# Reading an antibody interface with ThiS

The target is the thiamine biosynthesis protein ThiS from Desulfitibacter. Its binding site spans helices, loops and a stretch of strand, mixing hydrophobic side chains with charged ones and exposed backbone.

Target sequence: MLKIKLSLSGSLRHIYEDKQSEIVIEVQNPTTVRKLLCSIGINPIVVARVFVNGKCESKDYLIATDEEIVLLGPLAGG

The binder is an antibody Fv, with its heavy chain (HC) and light chain (LC) each numbered sequentially.

Starting design: VH: QVQLVESGGGVVQPGRSLRLSCAASGFTFSDRVMHWVRQAPGKGLEWVALIGLSESYKYYSDSVKGRFTISRDNSKNTLYLQLKSLRPDDTAVYYCVGDELPGDNWLFAHWGQGTLVTVSS VL: DIQMTQSPSSLSASIGDRVTITCRASRHVYKIVNWYQHKPGRAPKLLIYEASRLQAGVPSRFSGSGSGTDFTFTISSLQPEDFATYYCQQSYSSRAAFGGGTKVDIK

The predicted pose of the binder on its target:
């Protein structure tokens, strides 16, 4: 059982106003960031950057341990 | 080939309950976000609900929130919609919809043929 | 919630005509807008995703464009099988929303 802490930052706070800004998710097996987003109803295309323990990673990063993940949405452009 | 087959529709009186099922095949069901979409007679498509890959994350349109429950049984490759406190304006064809996630984008790529729910007094 | 305002609600056209349908989102949705074809008695069919990308197996006479809030769907030369209702849809938020639809009828 993995416990993952997701933090929604930037424009994701506006897109997903009905979600908590920090979400704790339990998964039984290692999973990618992309799959984790789907599991909680976040369309992966709206996540522009992923930070795992302060380091920028891709959405294909495999989450295999208890981790803290920060998600940033796209920068607003007109 | 992906197949989604809805069942459980019928004619019911207002205030009653109904449970819709959607049998899925031809893909890894547990990897897909699932949705219900409905169309009332003479109206457009209306998104009703989604369920993430786990049972913990469910979202509803305001028109059904508190009355409908989406659920899934990944061991049976089956999506459900429990309809409670039905009203005449819930009359619609209900479609089971499977997401496809090639890369990053949610697509409503796979649709069933629909099941008709008629709520009439 | 993000509303999708689609216009026109209906149109009449002849085989060979160019058909243009527009959709406006109430909030910025980047390019995360999809287009569907729906014929009576059948399931809706995905045609265009990410505003402009053609789904596999969809004829090239279908196209889309736009970003932000304003989106356009075009059929370059209408064929007999294209008489249907067309819907835009944003999938940017979890609470996806469809436009009201555009019925394309034979003139």
């Amino acid at each position: 059982m993995l416990k993952i802490k997701l933090s929604l930052s930037g424009s994701l706070r506006h897109i997903y106003e009905d979600k908590q800004s920090e979400i704790v998710i339990e998964v039984q097996n290692p999973t990618t960031v992309r799959k984790l987003l789907c599991s909680i109803g976040i369309n992966p295309i709206v996540v522009a950057r992923v930070f795992v323990n302060g380091k920028c990673e891709s959405k294909d990063y495999l989450i295999a341990t208890d981790e803290e993940i920060v998600l940033l949405g796209p920068l607003a452009g007109g | 080939q992906v197949q989604l087959v809805e069942s459980g529709g019928g004619v019911v009186q207002p205030g009653r309950s109904l449970r819709l099922s959607c049998a899925a095949s031809g893909f890894t069901f547990s990897d897909r976000v699932m949705h219900w979409v409905r169309q009332a007679p003479g109206k457009g498509l209306e998104w009703v609900a989604l369920i993430g890959l786990s049972e913990s994350y469910k979202y509803y349109s305001d028109s059904v929130k508190g009355r409908f429950t989406i659920s899934r049984d990944n061991s049976k490759n089956t999506l459900y919609l429990q309809l409670k406190s039905l009203r005449p304006d819930d009359t619609a064809v209900y479609y089971c919809v499977g997401d496809e996630l090639p890369g990053d984008n949610w697509l409503f790529a796979h649709w069933g043929q629909g099941t008709l729910v008629t709520v009439s007094s | 919630d993000i509303q999708m305002t689609q216009s026109p609600s209906s149109l009449s056209a002849s085989i060979g005509d160019r058909v243009t349908i527009t959709c406006r989102a109430s909030r910025h949705v980047y390019k995360i807008v999809n287009w569907y074809q729906h014929k009576p008695g059948r399931a809706p069919k995905l045609l265009i995703y990410e505003a402009s990308r053609l789904q596999a197996g969809v004829p090239s006479r279908f196209s889309g464009s736009g970003s932000g809030t304003d989106f356009t769907f075009t059929i370059s030369s209408l064929q007999p099988e294209d008489f249907a209702t067309y819907y835009c849809q944003q999938s940017y938020s979890s609470r996806a929303a469809f436009g009201g639809g555009t019925k394309v009828d034979i003139k």

All structures and changes in binding described here are computed predictions, not measurements. Each variant is built on and compared with the template, meaning the best design so far. Binder residues carry an HC or LC label, and unlabelled residues belong to ThiS.

## 1. LC Y92G and S94D

What is the binding consequence of LC Y92G with LC S94D?

Result: Reduced predicted binding, so the template stays. In CDR-L3, LC Tyr92 rests against Ile15 and Val46, while LC Ser94 hydrogen-bonds to the Gly41 backbone. Glycine removes the ring and aspartate adds a charge. Either could be costly, but the variant cannot be placed reliably on ThiS.

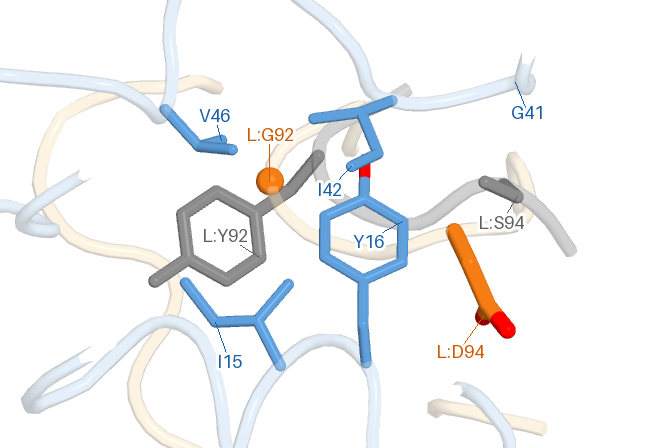
LC Y92G and S94D near Ile15, Gly41 and Val46, with old side chains gray, new ones orange and target residues blue. Only one of the repeated predictions is pictured each time, with dashes for its possible hydrogen bonds; the discussion ignores those that don't recur across predictions.

## 2. LC Y92E

How would you characterise the effect of LC Y92E?

Result: Unfavourable, as predicted binding suffers, and the mutation is dropped. Again no dependable pose emerges. Glutamate plausibly makes a poor neighbour for hydrophobic Ile15 and Val46, which cannot compensate a charge for the water it loses.

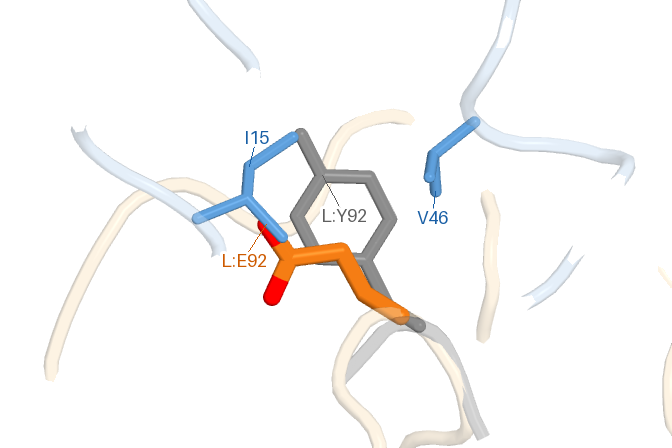
LC Y92E beside Ile15 and Val46.

## 3. LC Y92N

Could LC Y92N give the binder a tighter hold?

Result: No, the predicted hold stays similar, and the template is unchanged. LC Asn92 only grazes Ile15, Tyr16 and Val46, and HC Leu101 loses contact with Cys38. The ring thus seems dispensable, suggesting that glutamate's problem is its charge.

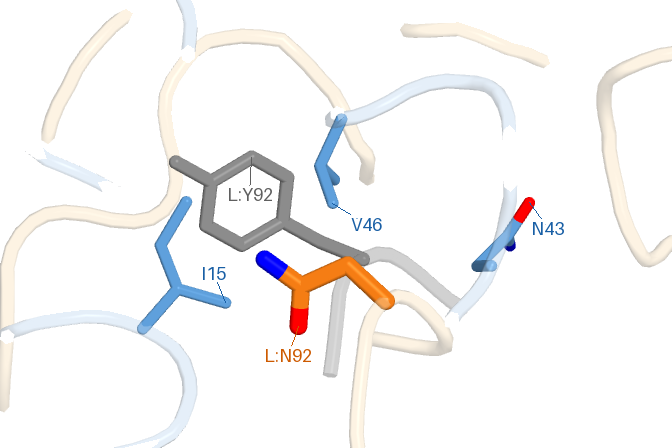
LC Y92N with Ile15, Asn43 and Val46.

## 4. HC L101Q and LC S91T

Is HC L101Q with LC S91T an upgrade?

Result: Yes, a predicted upgrade, and it becomes the template. LC Thr91 keeps serine's backbone hydrogen bond to Asn43 and gains a further bond to that residue. In CDR-H3, HC Gln101 gives up leucine's contacts with Cys38 and Pro44 and finds no lasting partner. Elsewhere, LC Tyr30 gains a hydrogen bond to the Pro74 backbone and contact with Ala76. The new bonds may outweigh the lost packing, but neither mutation can be credited alone.

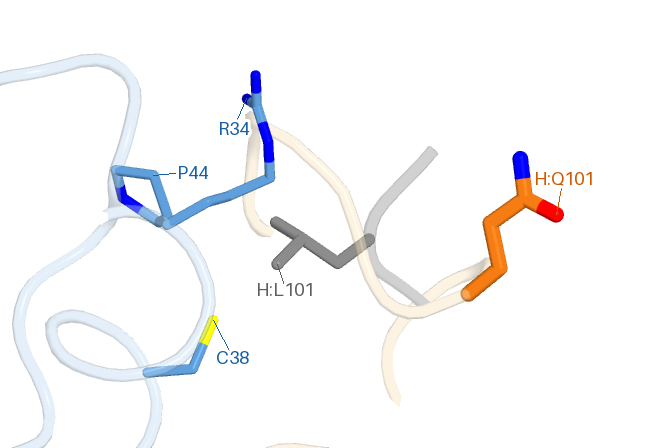
HC L101Q near Arg34, Cys38 and Pro44.

## 5. HC S54L

Is it true that HC S54L leaves binding unaffected?

Result: No, binding is predicted to rise, and the mutation is carried forward. In CDR-H2, HC Ser54 hardly reaches Ser39. Leucine lies against it, and their backbones form a hydrogen bond, although LC Tyr30 loses Ala76. The larger side chain may seat the loop where the backbones can pair.

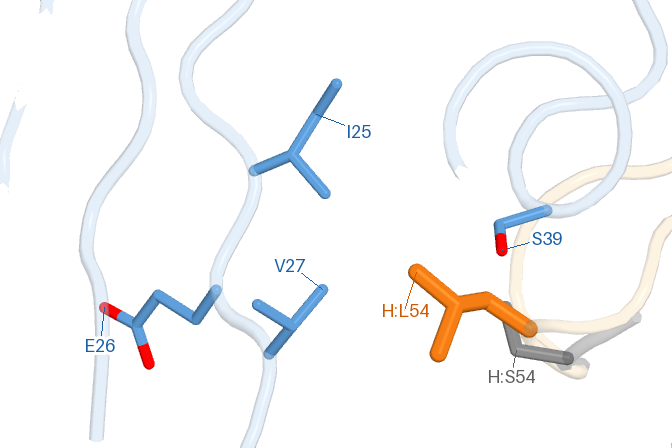
HC S54L with Ile25, Glu26, Val27 and Ser39.

## 6. HC L54I with LC A51D, T91S and Y92D

How does a variant with HC L54I and LC A51D, T91S and Y92D fare against the template?

Result: It fares far worse in prediction and is set aside. HC Ile54 preserves the Ser39 contacts, and LC position 51 has no stable partner before or after. LC Ser91, however, loses the extra bond to Asn43, and LC Asp92 only brushes Ile15, where tyrosine sits closely. Other binder residues lose hydrogen bonds to Asn43 and Tyr16 and packing against Pro44. The acid at LC position 92 echoes variant 2, though its share of the loss is unknown.

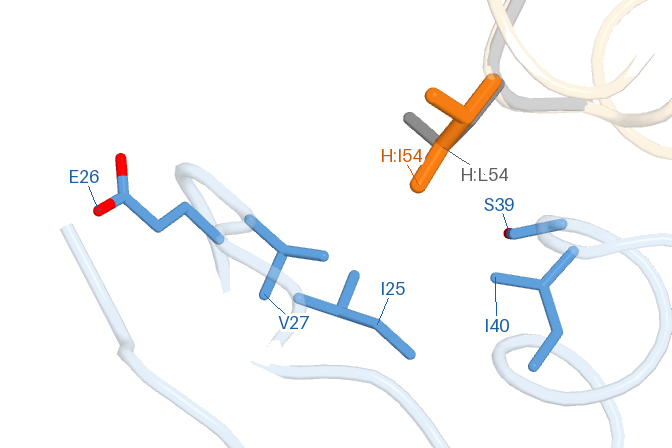
HC L54I near Ile25, Ser39 and Ile40.

## 7. HC Q101Y

What does HC Q101Y mean for binding?

Result: Essentially unaltered predicted binding, so glutamine stays. HC Gln101 just skims Cys38, and tyrosine makes no persistent contact. LC Tyr30 regains Ala76, while HC Asp104 loses Pro44 and LC Arg95 loses a salt bridge to Asp18. A ring here seems to find nothing useful to cover.

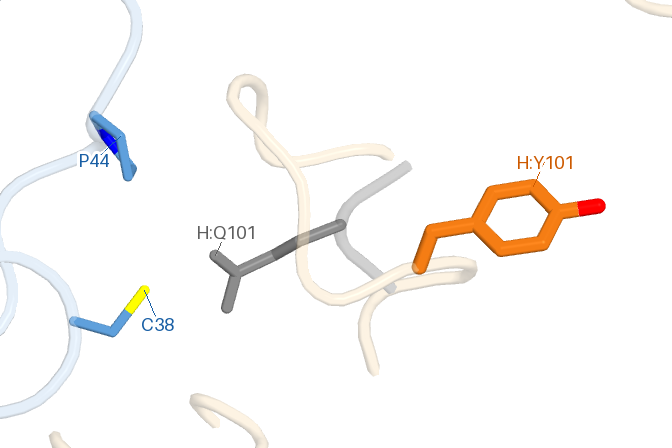
HC Q101Y near Cys38 and Pro44.

## 8. LC I32G

How would you describe the effect of LC I32G?

Result: Unfavourable, as computed binding suffers, and isoleucine is retained. In CDR-L1, LC Ile32 presses against Ile45, which glycine scarcely reaches. LC Tyr92 gains contact with Pro74 and LC Ser94 a backbone hydrogen bond to Tyr16, but these apparently cannot replace the hydrophobic pairing.

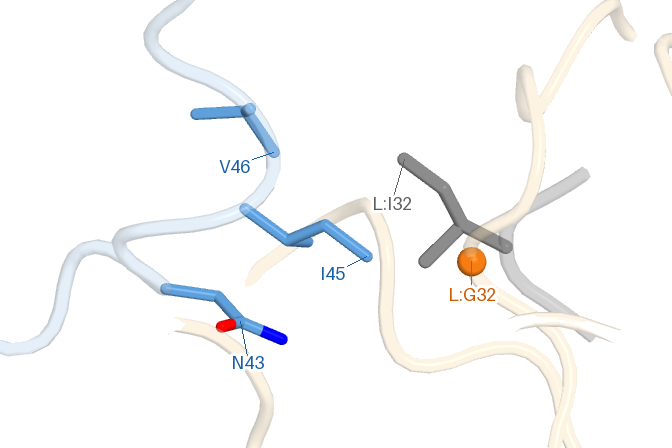
LC I32G with Asn43, Ile45 and Val46.

## 9. HC L53I, Y57F, Y59E and Q101R

Could HC L53I, Y57F, Y59E and Q101R together tighten the hold?

Result: No, the predicted hold is far looser, and none is kept. HC Tyr59 lies against Tyr16, Lys19 and Gly41 and hydrogen-bonds to the Ile40 backbone. Glutamate merely grazes Lys19, despite their opposite charges. HC Ile53 loses leucine's contact with Lys35 and its backbone bonds to Cys38 and Ser39, and LC Ser94 loses its bond to Tyr16. HC Phe57 keeps Ile40 and adds Gly41, while HC Arg101 finds no stable partner. The losses at HC positions 53 and 59 are plausible causes, but neither is isolated.

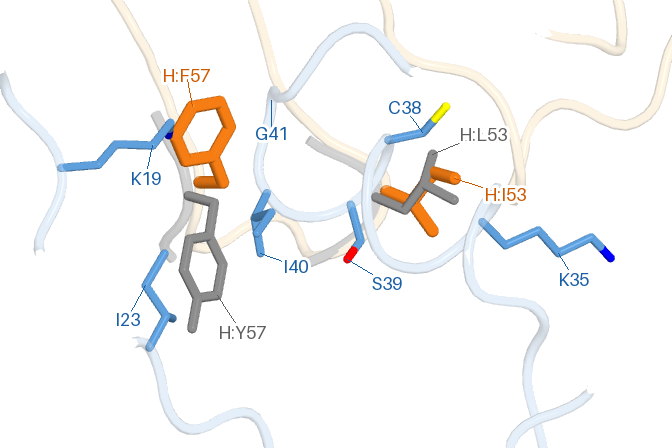
HC L53I and Y57F with Lys35, Cys38, Ser39, Ile40 and Gly41.

## 10. HC G52A, P102Y and A109V with LC S93N

Is combining HC G52A, P102Y and A109V with LC S93N an upgrade?

Result: Yes, a predicted upgrade, and all four enter the template. HC Ala52 fits against Ser39 and Ile40, where glycine makes only glancing contact with the target. LC Asn93 likewise firms up serine's faint contact with Ile15. HC positions 102 and 109 engage nothing steadily before or after.

HC Trp106 gains Pro44 and LC Ser94 bonds to the Asn43 backbone, while hydrogen bonds disappear between HC Leu53 and Ser39 and from HC Asn105 and HC Trp106 to Asn43. Filling small gaps may explain the gain, though the credit cannot be divided.

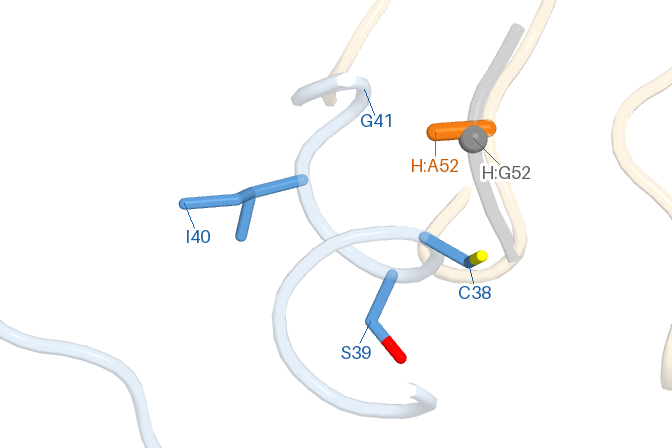
HC G52A beside Cys38, Ser39, Ile40 and Gly41.

## 11. HC A52S

Is it true that HC A52S makes no difference to binding?

Result: No, binding is expected to drop, so alanine stays. Serine still meets Ser39 and adds a hydrogen bond to the Gly41 backbone, but loses Ile40. The new bond may not repay the lost packing and the cost of stripping water from a hydroxyl.

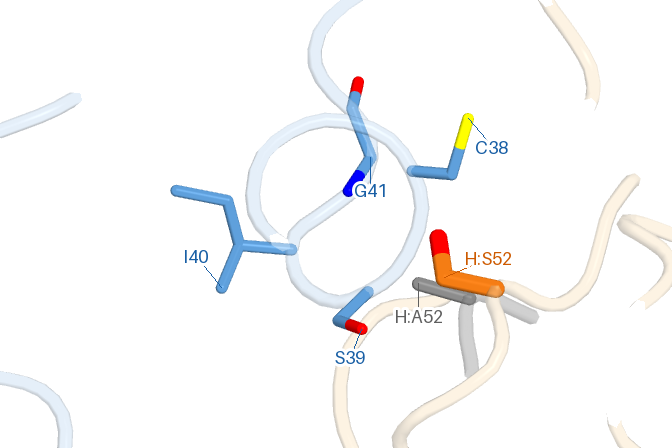
HC A52S beside Ser39, Ile40 and Gly41.

## 12. HC L53G

How does HC L53G fare compared with the template?

Result: It is predicted to fare worse and is discarded. HC Leu53 spans Lys35, Cys38 and Ser39 on a target helix, bonding backbone to backbone with Cys38. Glycine keeps only faint contact with Cys38 and Ser39, and LC Ser94 loses its bond to Asn43. Leucine probably both covers the helix and steadies the loop.

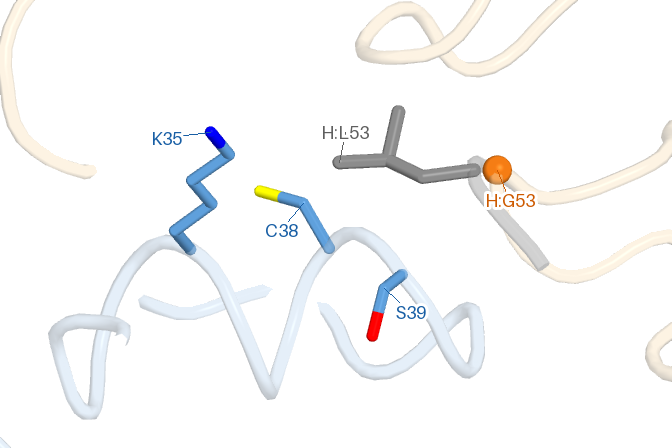
HC L53G with Lys35, Cys38 and Ser39.

## 13. HC R32Y and LC I32G

What is the binding consequence of HC R32Y with LC I32G?

Result: Reduced predicted binding, and the template stands. In CDR-H1, neither arginine nor tyrosine at HC position 32 holds a target contact. LC Gly32 again falls almost out of reach of Ile45, and LC Glu50 loses that residue too. Together with variant 8, this points to uncovering Ile45 as the likely cost, despite a regained bond from LC Thr91 to Asn43.

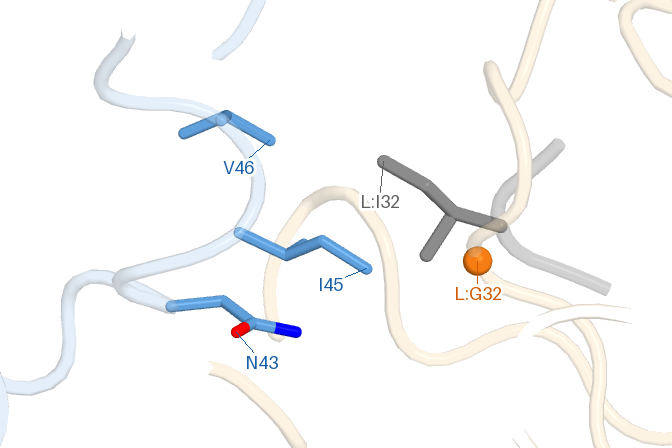
LC I32G near Asn43, Ile45 and Val46.

## 14. HC L54P, Y57W and D104N with LC I32V

How would you characterise HC L54P, Y57W and D104N combined with LC I32V?

Result: Strongly unfavourable for predicted binding, and nothing is carried forward. The variant's placement is uncertain, so only the old contacts offer clues. HC Asp104 forms salt bridges with Arg34 and Lys59, which neutral asparagine cannot reproduce. Proline could distort the HC Leu54 backbone that pairs with Ser39, tryptophan could crowd Ile40, and valine offers Ile45 less surface. Any of these might contribute.

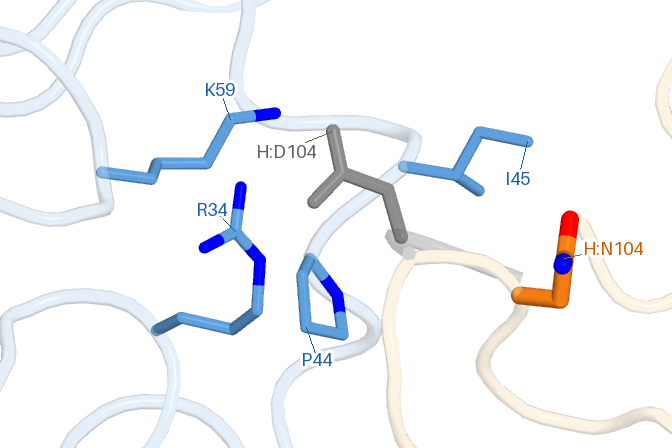
HC D104N, with the variant laid onto the template's pose, near Arg34, Pro44, Ile45 and Lys59.

## 15. HC G103P

Could HC G103P give the binder a tighter hold?

Result: No, the modelled hold stays similar, and glycine remains. Both residues only brush Arg34, so this CDR-H3 position seems to tolerate a stiffer backbone without profiting from it.

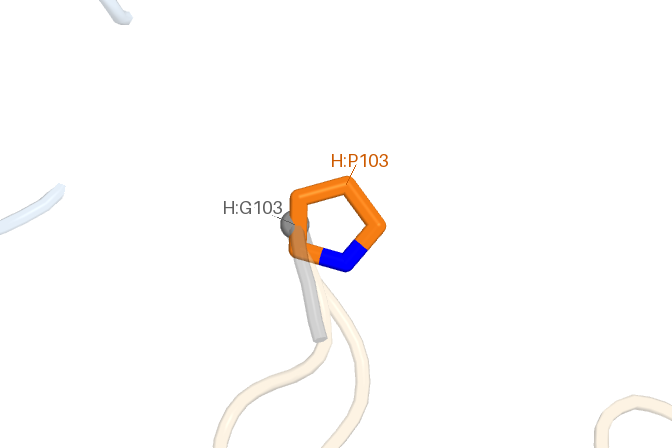
HC G103P, with no target residue close enough to be drawn.

## What ThiS wants from a binder

The best design is variant 10, predicted to bind far better than the start, with a confidently modelled interface. It carries HC G52A, S54L, L101Q, P102Y and A109V, plus LC S91T and S93N.

Final design: VH: QVQLVESGGGVVQPGRSLRLSCAASGFTFSDRVMHWVRQAPGKGLEWVALIALLESYKYYSDSVKGRFTISRDNSKNTLYLQLKSLRPDDTAVYYCVGDEQYGDNWLFVHWGQGTLVTVSS VL: DIQMTQSPSSLSASIGDRVTITCRASRHVYKIVNWYQHKPGRAPKLLIYEASRLQAGVPSRFSGSGSGTDFTFTISSLQPEDFATYYCQQTYNSRAAFGGGTKVDIK

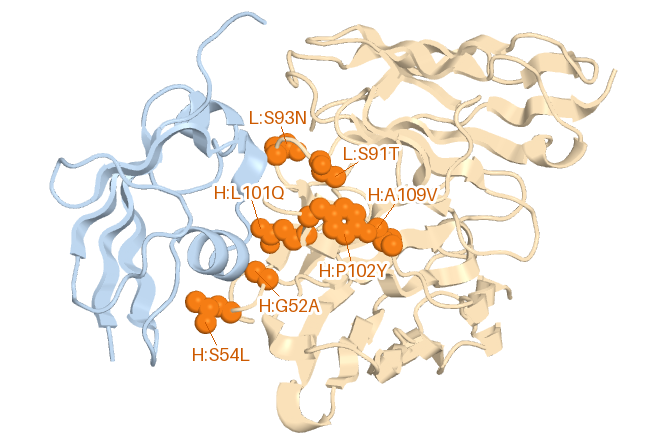
The final complex, with ThiS pale blue, the binder pale orange and side chains that differ from the start as orange spheres.

Along the helix from Lys35 to Ile40, the predictions favour nonpolar CDR-H2 side chains: alanine at HC position 52 and leucines at 53 and 54, whose backbones also bond to the target. They likewise favour hydrophobic bulk at LC position 32 to cover Ile45.

Other preferences rest on modelled contacts and combined mutations. These are an acid at HC position 104 between Arg34 and Lys59, tyrosine at HC position 59 against Lys19, and threonine at LC position 91 beside Asn43. HC Trp106, lying across Gly41 to Pro44, and HC Asp31, paired with Lys35, also carry the modelled interface but are never varied.

The predictions argue against glycine at HC position 53 or LC position 32, serine at HC position 52, and negative charge at LC position 92, where tyrosine and neutral asparagine serve about equally.